Engineer: Which surface does this minibinder cover on its target, an NB-ARC domain protein from Enterobacteriaceae?

The target sequence: MERSHDLKFNNNQNEKCLNKVLSFFSEKDTNLIVVIIGPSGSGKTLLAKRALIDGLFISPDEPIANEEFIQSLSNKDIIIDDVVLFDVRNMLKYVLQSLASGRKVILTGRPEDESLYQKLLLNLPKEISPLFIKLAGENSLYL

The starting binder, 86 residues long: DEESEDTIREELRAMLAEKAYNFEQMLEMLDADDEDDDEDLIEAFKSLLISIANRRFADFFGDPEELLEYIKEAAAEEFDDAEAEQ

Predicted complex (target, then binder):
């Protein structure tokens, strides 16, 4: 009775996931990397931007700084959005450089990319344990 | 509780060898058209791995500078060995 449409439910899911991500980052100084998996329209980019407000945003659809420019901004957390459309080698390089500097990283991807992220992050030292967030696909959540 | 220095060195080497091997295997899965990019990736991963190993094993060595140099040398050797196996 009280909630009647999917828009309110998706906002609650995004808020719960945001709190989980923020809690993860605050619990230990080695909690540095989060992977947000979700289909198109699930809110994964919004969640990433809310969790790392001042983070450097890297995506295929935005002006992309070259590697020298990104390295010159080394004091920032990073968000790498939709890695399938991004060079995986450059993504991994940015991730490793940020983690070595103690900076936070959020990766977003689609469900078909989850196994790639699992393989890539399996090699991290055990102290750097990633958090995976899976967002439900709600195509009717067109906002 | 009092682990021998040899046992700690063995544990450190095993961790470095495992991570170097697994990282090289991962690089094989990536597009290898540009092997020059792999050197940057290997150095980035070595830096992370050295930092973590130094923190994990700090309490078992008396001289922090000696530990760091040992880890750097060991990591270089294990990554060279992993590349040779590929």
């Amino acid at each position: 009775m009280e909630r009647s449409h999917d828009l309110k439910f998706n906002n609650n899911q995004n808020e719960k996931c945001l709190n989980k991500v923020l809690s993860f980052f605050s619990e230990k100084d080695t909690n540095l990397i989060v992977v947000i998996i979700g289909p198109s329209g699930s809110g994964k980019t919004l969640l990433a931007k809310r969790a790392l407000i001042d983070g450097l945003f890297i995506s295929p659809d935005e002006p992309i700084a070259n590697e020298e420019f990104i390295q010159s901004l080394s004091n920032k957390d990073i968000i790498i959005d939709d890695v399938v459309l991004f060079d995986v080698r450059n993504m991994l390089k940015y991730v490793l450089q940020s983690l070595a500097s103690g900076r936070k990283v959020i990766l977003t991807g689609r469900p078909e990319d989850e196994s790639l992220y699992q393989k890539l992050l399996l090699n991290l030292p055990k102290e750097i344990s990633p958090l995976f967030i899976k967002l439900a696909g709600e195509n009717s959540l067109y906002l | 509780d009092e682990e021998s220095e040899d046992t700690i060195r063995e544990e450190l080497r095993a961790m470095l060898a495992e991570k170097a091997y697994n990282f090289e295997q991962m690089l094989e899965m990536l597009d290898a058209d540009d092997e020059d990019d792999d050197e940057d990736l290997i150095e980035a991963f070595k830096s992370l791995l050295i930092s973590i190993a130094n923190r994990r094993f700090a309490d078992f060595f008396g001289d922090p500078e000696e530990l760091l140099e040992y880890i750097k040398e060991a990591a270089a050797e294990e990554f060279d060995d992993a590349e040779a196996e590929q």

Analyst: Two binder helices cover a hydrophobic patch around target Leu92, Leu96 and Leu99, bordered by Arg89, Lys93 and the stretch from Asn123 to Ile128. All structures and binding effects here are computed, not measured in a laboratory.

Engineer: What comes of changing binder Phe45 to Tyr, Leu48 to Ser, Arg55 to Ser and Arg56 to Lys?

Analyst: Phe45 rests on target Leu96 and Asn123, and Leu48 on Leu99, Ala100 and Pro125. Arg55 grazes target Asp29 and Thr30, while Arg56 pairs with Glu127. The design is a far poorer predicted binder, with no reliable placement. Losing the hydrophobic Leu48 may contribute, but no substitution is isolated.

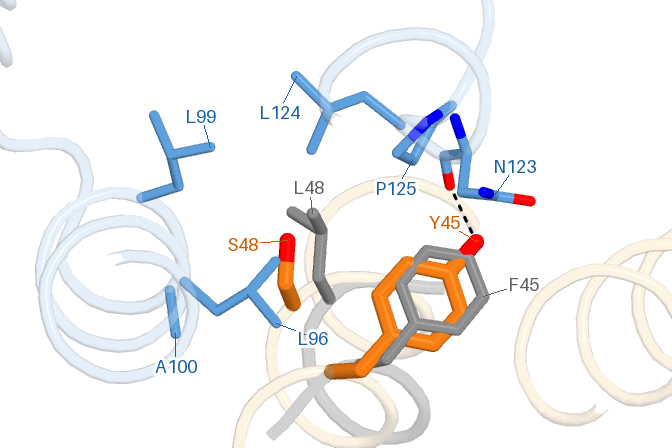
Leu48 to Ser and Phe45 to Tyr near target Leu96 and Leu99, with old side chains gray, new ones orange and target residues blue. Throughout, dashed lines are the polar contacts of just the one model drawn; the description keeps to bonds found in a majority of the models.

Engineer: And Ser51 to Phe?

Analyst: Ser51 has no lasting target contact. The substitution is computed to be neutral, so the parent sequence, the best so far, stays. The ring reaches target Gly102 without evident benefit.

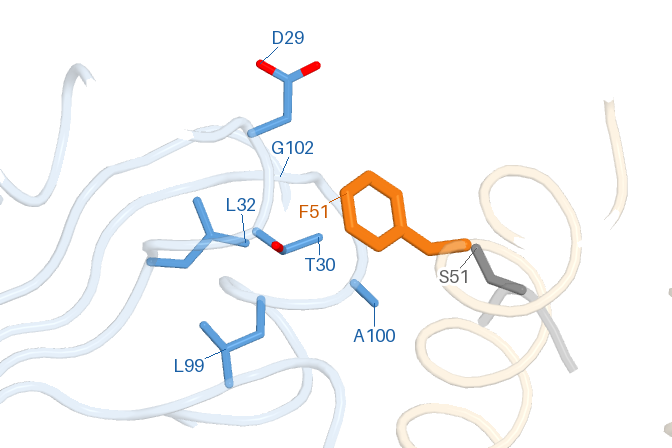
Ser51 to Phe near target Ala100 and Gly102.

Engineer: What about Arg55 to Lys?

Analyst: Arg55 only brushes target Asp29 and Thr30. This design is a better predicted binder and becomes the parent sequence. Lys55 skims Asp29 and binder Leu48 leaves target Pro125, which does not explain the gain.

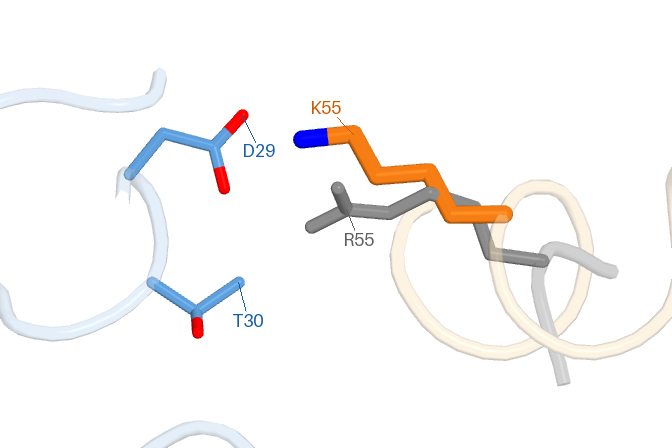
Arg55 to Lys near target Asp29 and Thr30.

Engineer: How does Phe23 to Trp fare?

Analyst: Phe23 lies against target Leu96. The substitution is computed to be strongly unfavorable. Tryptophan touches both Leu92 and Leu96 on the target, but its bulk may disturb how the helices sit.

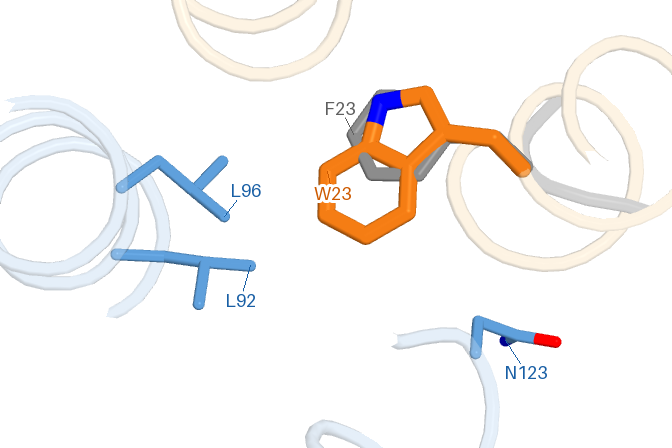
Phe23 to Trp near target Leu92 and Leu96.

Engineer: Suppose we combine Met26 to Phe, Leu30 to Ala, Ala44 to Leu and Phe45 to Tyr?

Analyst: Met26 grazes target Leu92, Lys119 and Asn123. Leu30 meets target Leu120, Ala44 meets Leu96, and Phe45 meets Leu96 and Asn123. The result is a poorer predicted binder. Phe26 and Leu44 add packing and Tyr45 adds a hydrogen bond, but Ala30 hardly reaches the target. Shortening Leu30 or crowding position 26 may outweigh those additions.

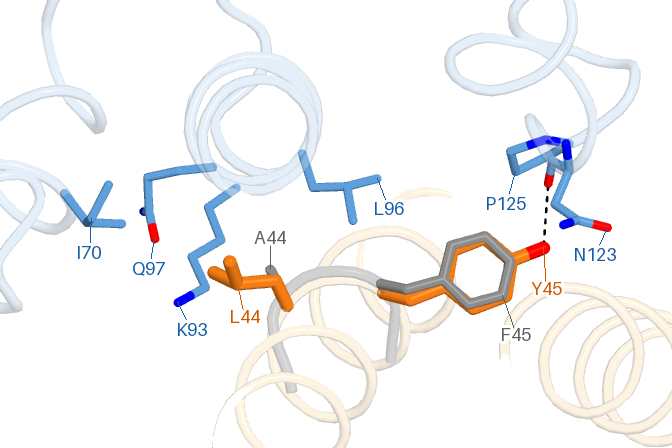
Ala44 to Leu and Phe45 to Tyr near target Lys93, Leu96 and Asn123.

Engineer: And Lys19 to Arg, Leu49 to Ala, Ser51 to Gln and Ile52 to Val?

Analyst: Lys19 skims target residues 123 to 125, and Ser51 skims Ala100. Leu49 and Ile52 rest on target Pro125, with Ile52 also on Glu127 and Ile128. The set is computed to be unfavorable. Arg19 gains a salt bridge to Glu127 and Val52 keeps the same partners, but Ala49 loses contact. Thinner hydrophobic cover on this target loop may be responsible.

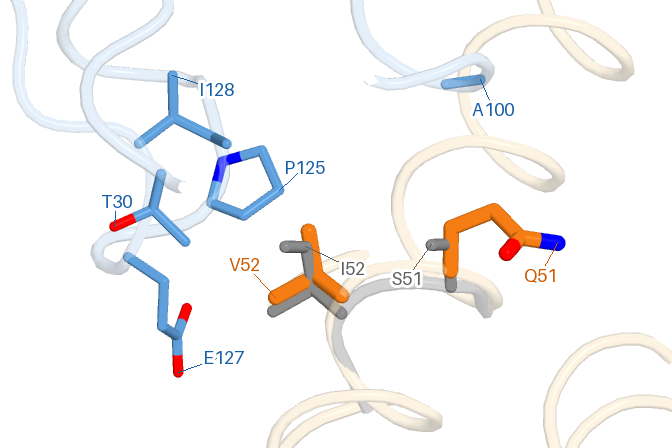
Ile52 to Val and Ser51 to Gln near target Ala100, Pro125 and Ile128.

Engineer: What does Leu27 to Tyr do?

Analyst: The Leu27 backbone hydrogen-bonds to target Arg89. Tyrosine makes a much poorer predicted binder. It holds no steady contact, and binder Phe23 leaves target Leu96, so the ring may shift the first helix.

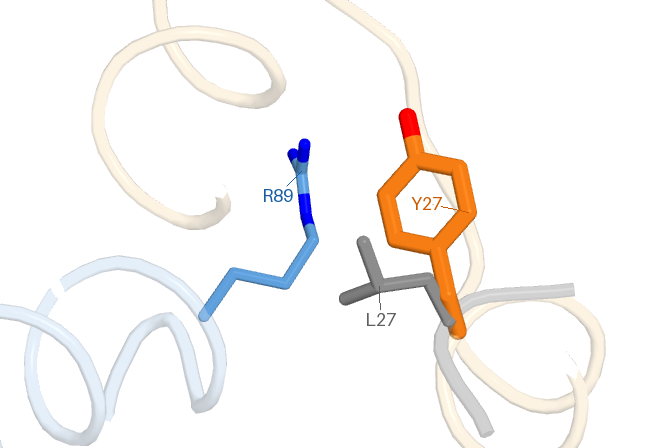
Leu27 to Tyr near target Arg89.

Engineer: And Ile52 to Leu?

Analyst: Ile52 sits against target Pro125, Glu127 and Ile128. The swap is computed to be unfavorable. Leucine loses the Glu127 contact, suggesting that side-chain shape matters on this loop.

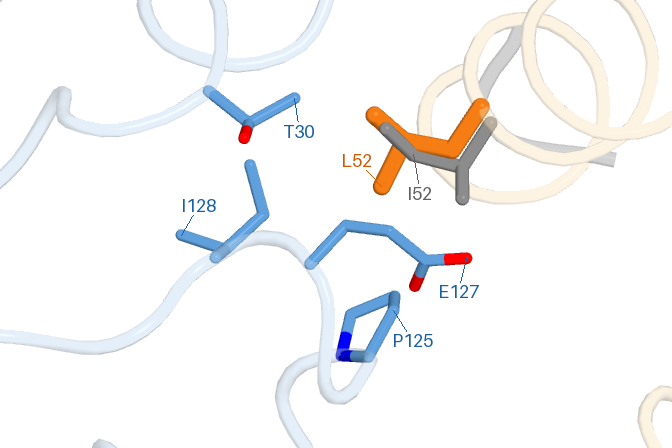
Ile52 to Leu near target Pro125, Glu127 and Ile128.

Engineer: What about Leu27 to Phe, Glu35 to Ala, Leu48 to Glu and Leu49 to Tyr?

Analyst: Leu27 bonds through its backbone to target Arg89, Leu48 covers Leu99 and Ala100, and Leu49 covers Pro125. Glu35 has no steady partner. This is a far poorer predicted binder, and its position on the target is uncertain. Putting a charge on the hydrophobic patch is one plausible cause.

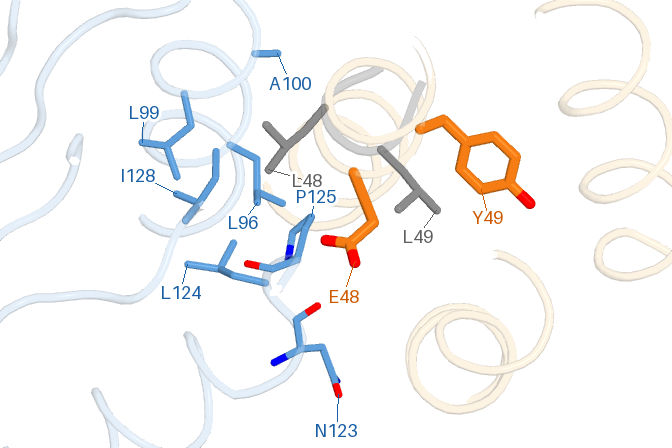
Leu48 to Glu and Leu49 to Tyr, overlaid on the parent's pose near target Leu99 and Pro125.

Engineer: How about Asn22 to Arg, Asp31 to Gly, Arg56 to Lys and Phe61 to Ser?

Analyst: The Asn22 backbone bonds to target Asn123, Asp31 brushes Arg89, and Arg56 pairs with Glu127 near Lys126. Phe61 has no stable target contact. The combination is computed to be unfavorable. Arg22 meets Asn123, Gly31 bonds to Arg89 and Lys56 keeps the salt bridge, but binder Phe23 and Leu27 lose contacts. The cause is unclear.

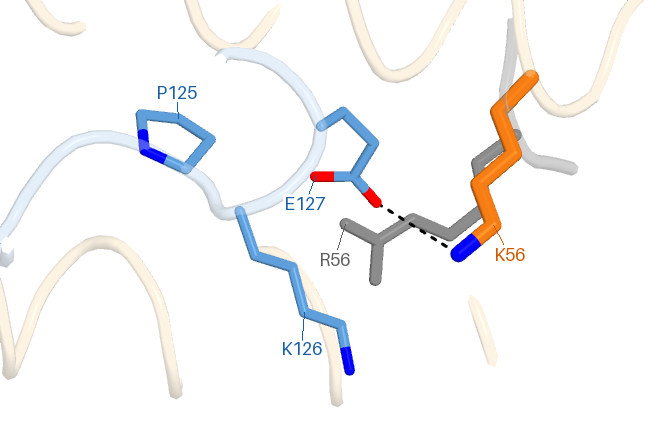
Arg56 to Lys near target Lys126 and Glu127.

Engineer: And Glu35 to Tyr, Asp38 to Glu, Leu41 to Tyr and Leu48 to Met?

Analyst: Glu35 lacks a steady partner, Asp38 forms a salt bridge with target Arg89, Leu41 covers Leu92 and Lys93, and Leu48 covers Leu99 and Ala100. Together they are computed to be highly unfavorable. No dependable bound arrangement emerges, perhaps because longer side chains crowd the second helix's contact face.

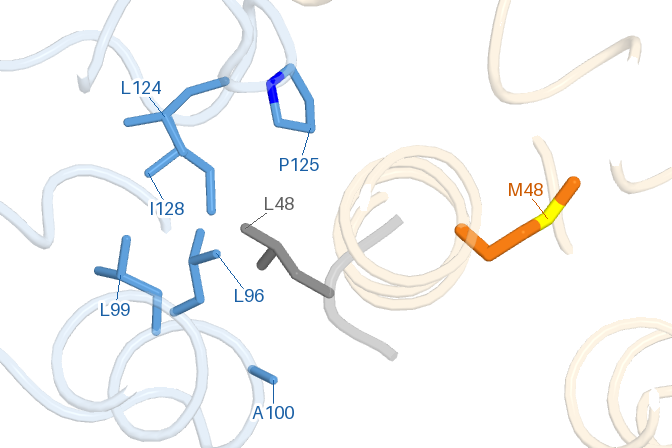
Leu48 to Met, overlaid on the parent's pose near target Leu99 and Ala100.

Engineer: What happens with Ala44 to Leu alone?

Analyst: Ala44 touches target Leu96. Leucine gives a better predicted binder and joins the parent sequence. It spans target Lys93, Leu96 and Gln97, probably filling space that alanine leaves open. Binder Asp37 also gains a salt bridge to Lys93.

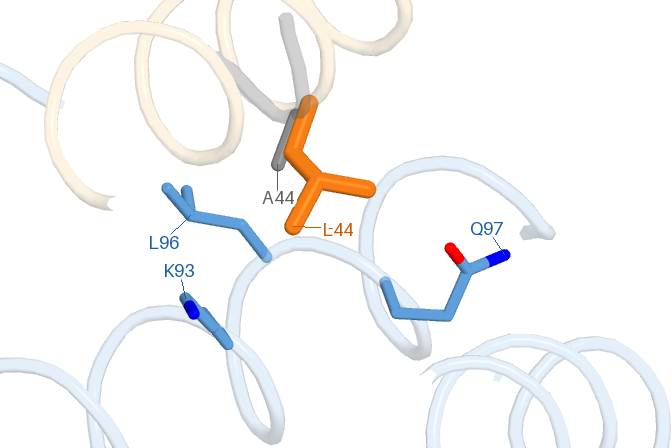
Ala44 to Leu near target Lys93, Leu96 and Gln97.

Engineer: And Lys19 to Phe, Asn22 to Arg, Phe45 to Tyr and Leu49 to Ser?

Analyst: Lys19 bonds to the target's Leu124 backbone, and the Asn22 backbone to Asn123. Phe45 rests on target Leu96 and Asn123, while Leu49 now only grazes Pro125. The set is computed to be favorable, and all four enter the parent sequence.

Phe19 lies on target Pro125 and Glu127. Arg22 hydrogen-bonds to the target backbone at Leu122 and Leu124, and Tyr45 does so at Asn123, while Ser49 has no lasting contact. Satisfying exposed backbone may help, but Arg22 and Tyr45 also occur in poorer designs, so neither earns separate credit. Binder Phe23 leaves Leu96 and Arg56 leaves Glu127, suggesting those contacts are dispensable.

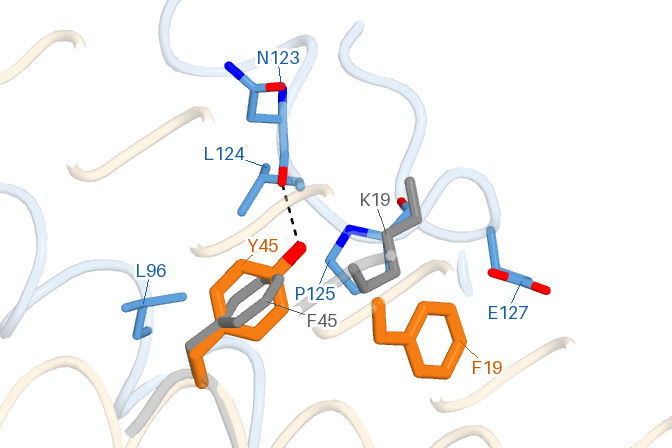
Phe45 to Tyr and Lys19 to Phe near target Asn123, Pro125 and Glu127.

Engineer: What does Ser51 to Phe do in this parent sequence?

Analyst: Ser51 now brushes target Ala100. Predicted binding is essentially unchanged, and serine stays. The ring meets target Ala100 and Gly102, perhaps too peripherally to matter.

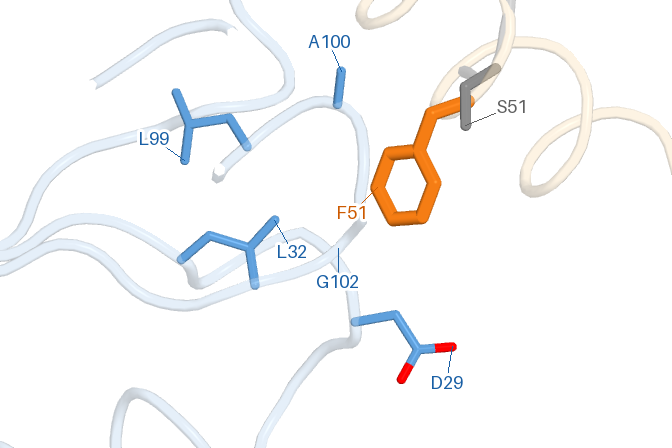
Ser51 to Phe near target Leu99, Ala100 and Gly102.

Engineer: And Leu41 to Tyr?

Analyst: Leu41 nestles among target Arg89, Leu92 and Lys93. The design is a poorer predicted binder. Tyrosine keeps those partners and adds hydrogen bonds to Arg89, but binder Asp37 loses its Arg89 contact, so the ring may crowd the site.

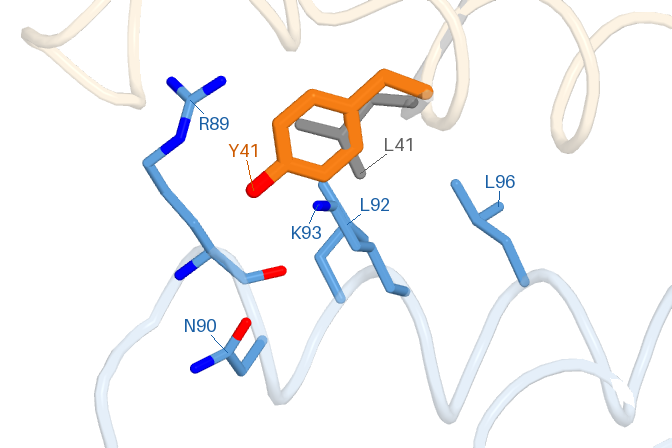
Leu41 to Tyr near target Arg89, Leu92 and Lys93.

Engineer: What about Gln25 to Asn?

Analyst: Gln25 scarcely reaches target Asn123. The substitution is computed to be neutral and is not kept. The shorter amide makes the same glancing contact, which probably contributes little.

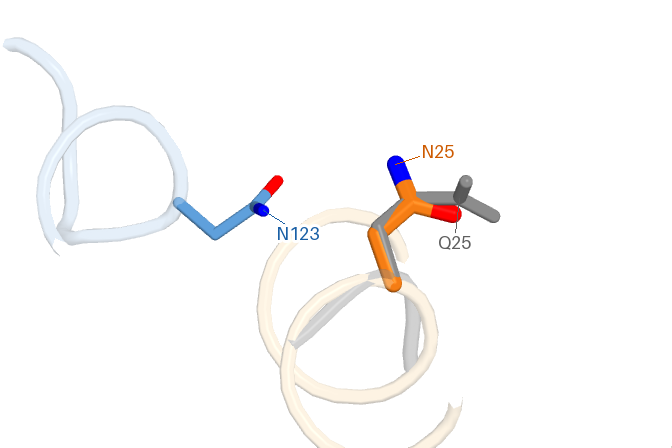
Gln25 to Asn near target Asn123.

Engineer: Which design is best overall?

Analyst: It carries Lys19 to Phe, Asn22 to Arg, Ala44 to Leu, Phe45 to Tyr, Leu49 to Ser and Arg55 to Lys. It is a far better predicted binder than the start, with a confidently modelled interface.

Its sequence: DEESEDTIREELRAMLAEFAYRFEQMLEMLDADDEDDDEDLIELYKSLSISIANKRFADFFGDPEELLEYIKEAAAEEFDDAEAEQ

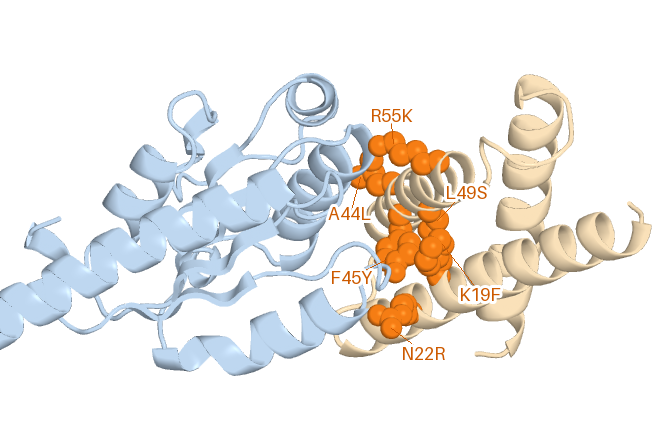
The whole final complex, with the target pale blue, the binder pale orange and the substituted side chains as orange spheres.

Engineer: So what does this target want from a binder?

Analyst: The predictions favor an aliphatic ridge of binder Leu41, Leu44 and Leu48 along the target helix bearing Leu92, Leu96 and Leu99, with Ile52 on the neighboring loop. They favor binder Phe19, Arg22 and Tyr45, introduced together with Ser49, for ring packing and hydrogen bonds to the backbone along target residues 122 to 127. Binder Met26, Met29 and Leu30 add hydrophobic cover, while Asp37, Asp38 and Asp40 complement target Arg89 and Lys93. Lysine is preferred to arginine at binder position 55, for no clear reason.

On the binder, they disfavor tryptophan at 23, tyrosine at 27 or 41, leucine at 52 and, less certainly, polar residues at 48. Extra contacts alone do not ensure better predicted binding: added bulk seems to pay where there is room over the hydrophobic patch, as at position 44.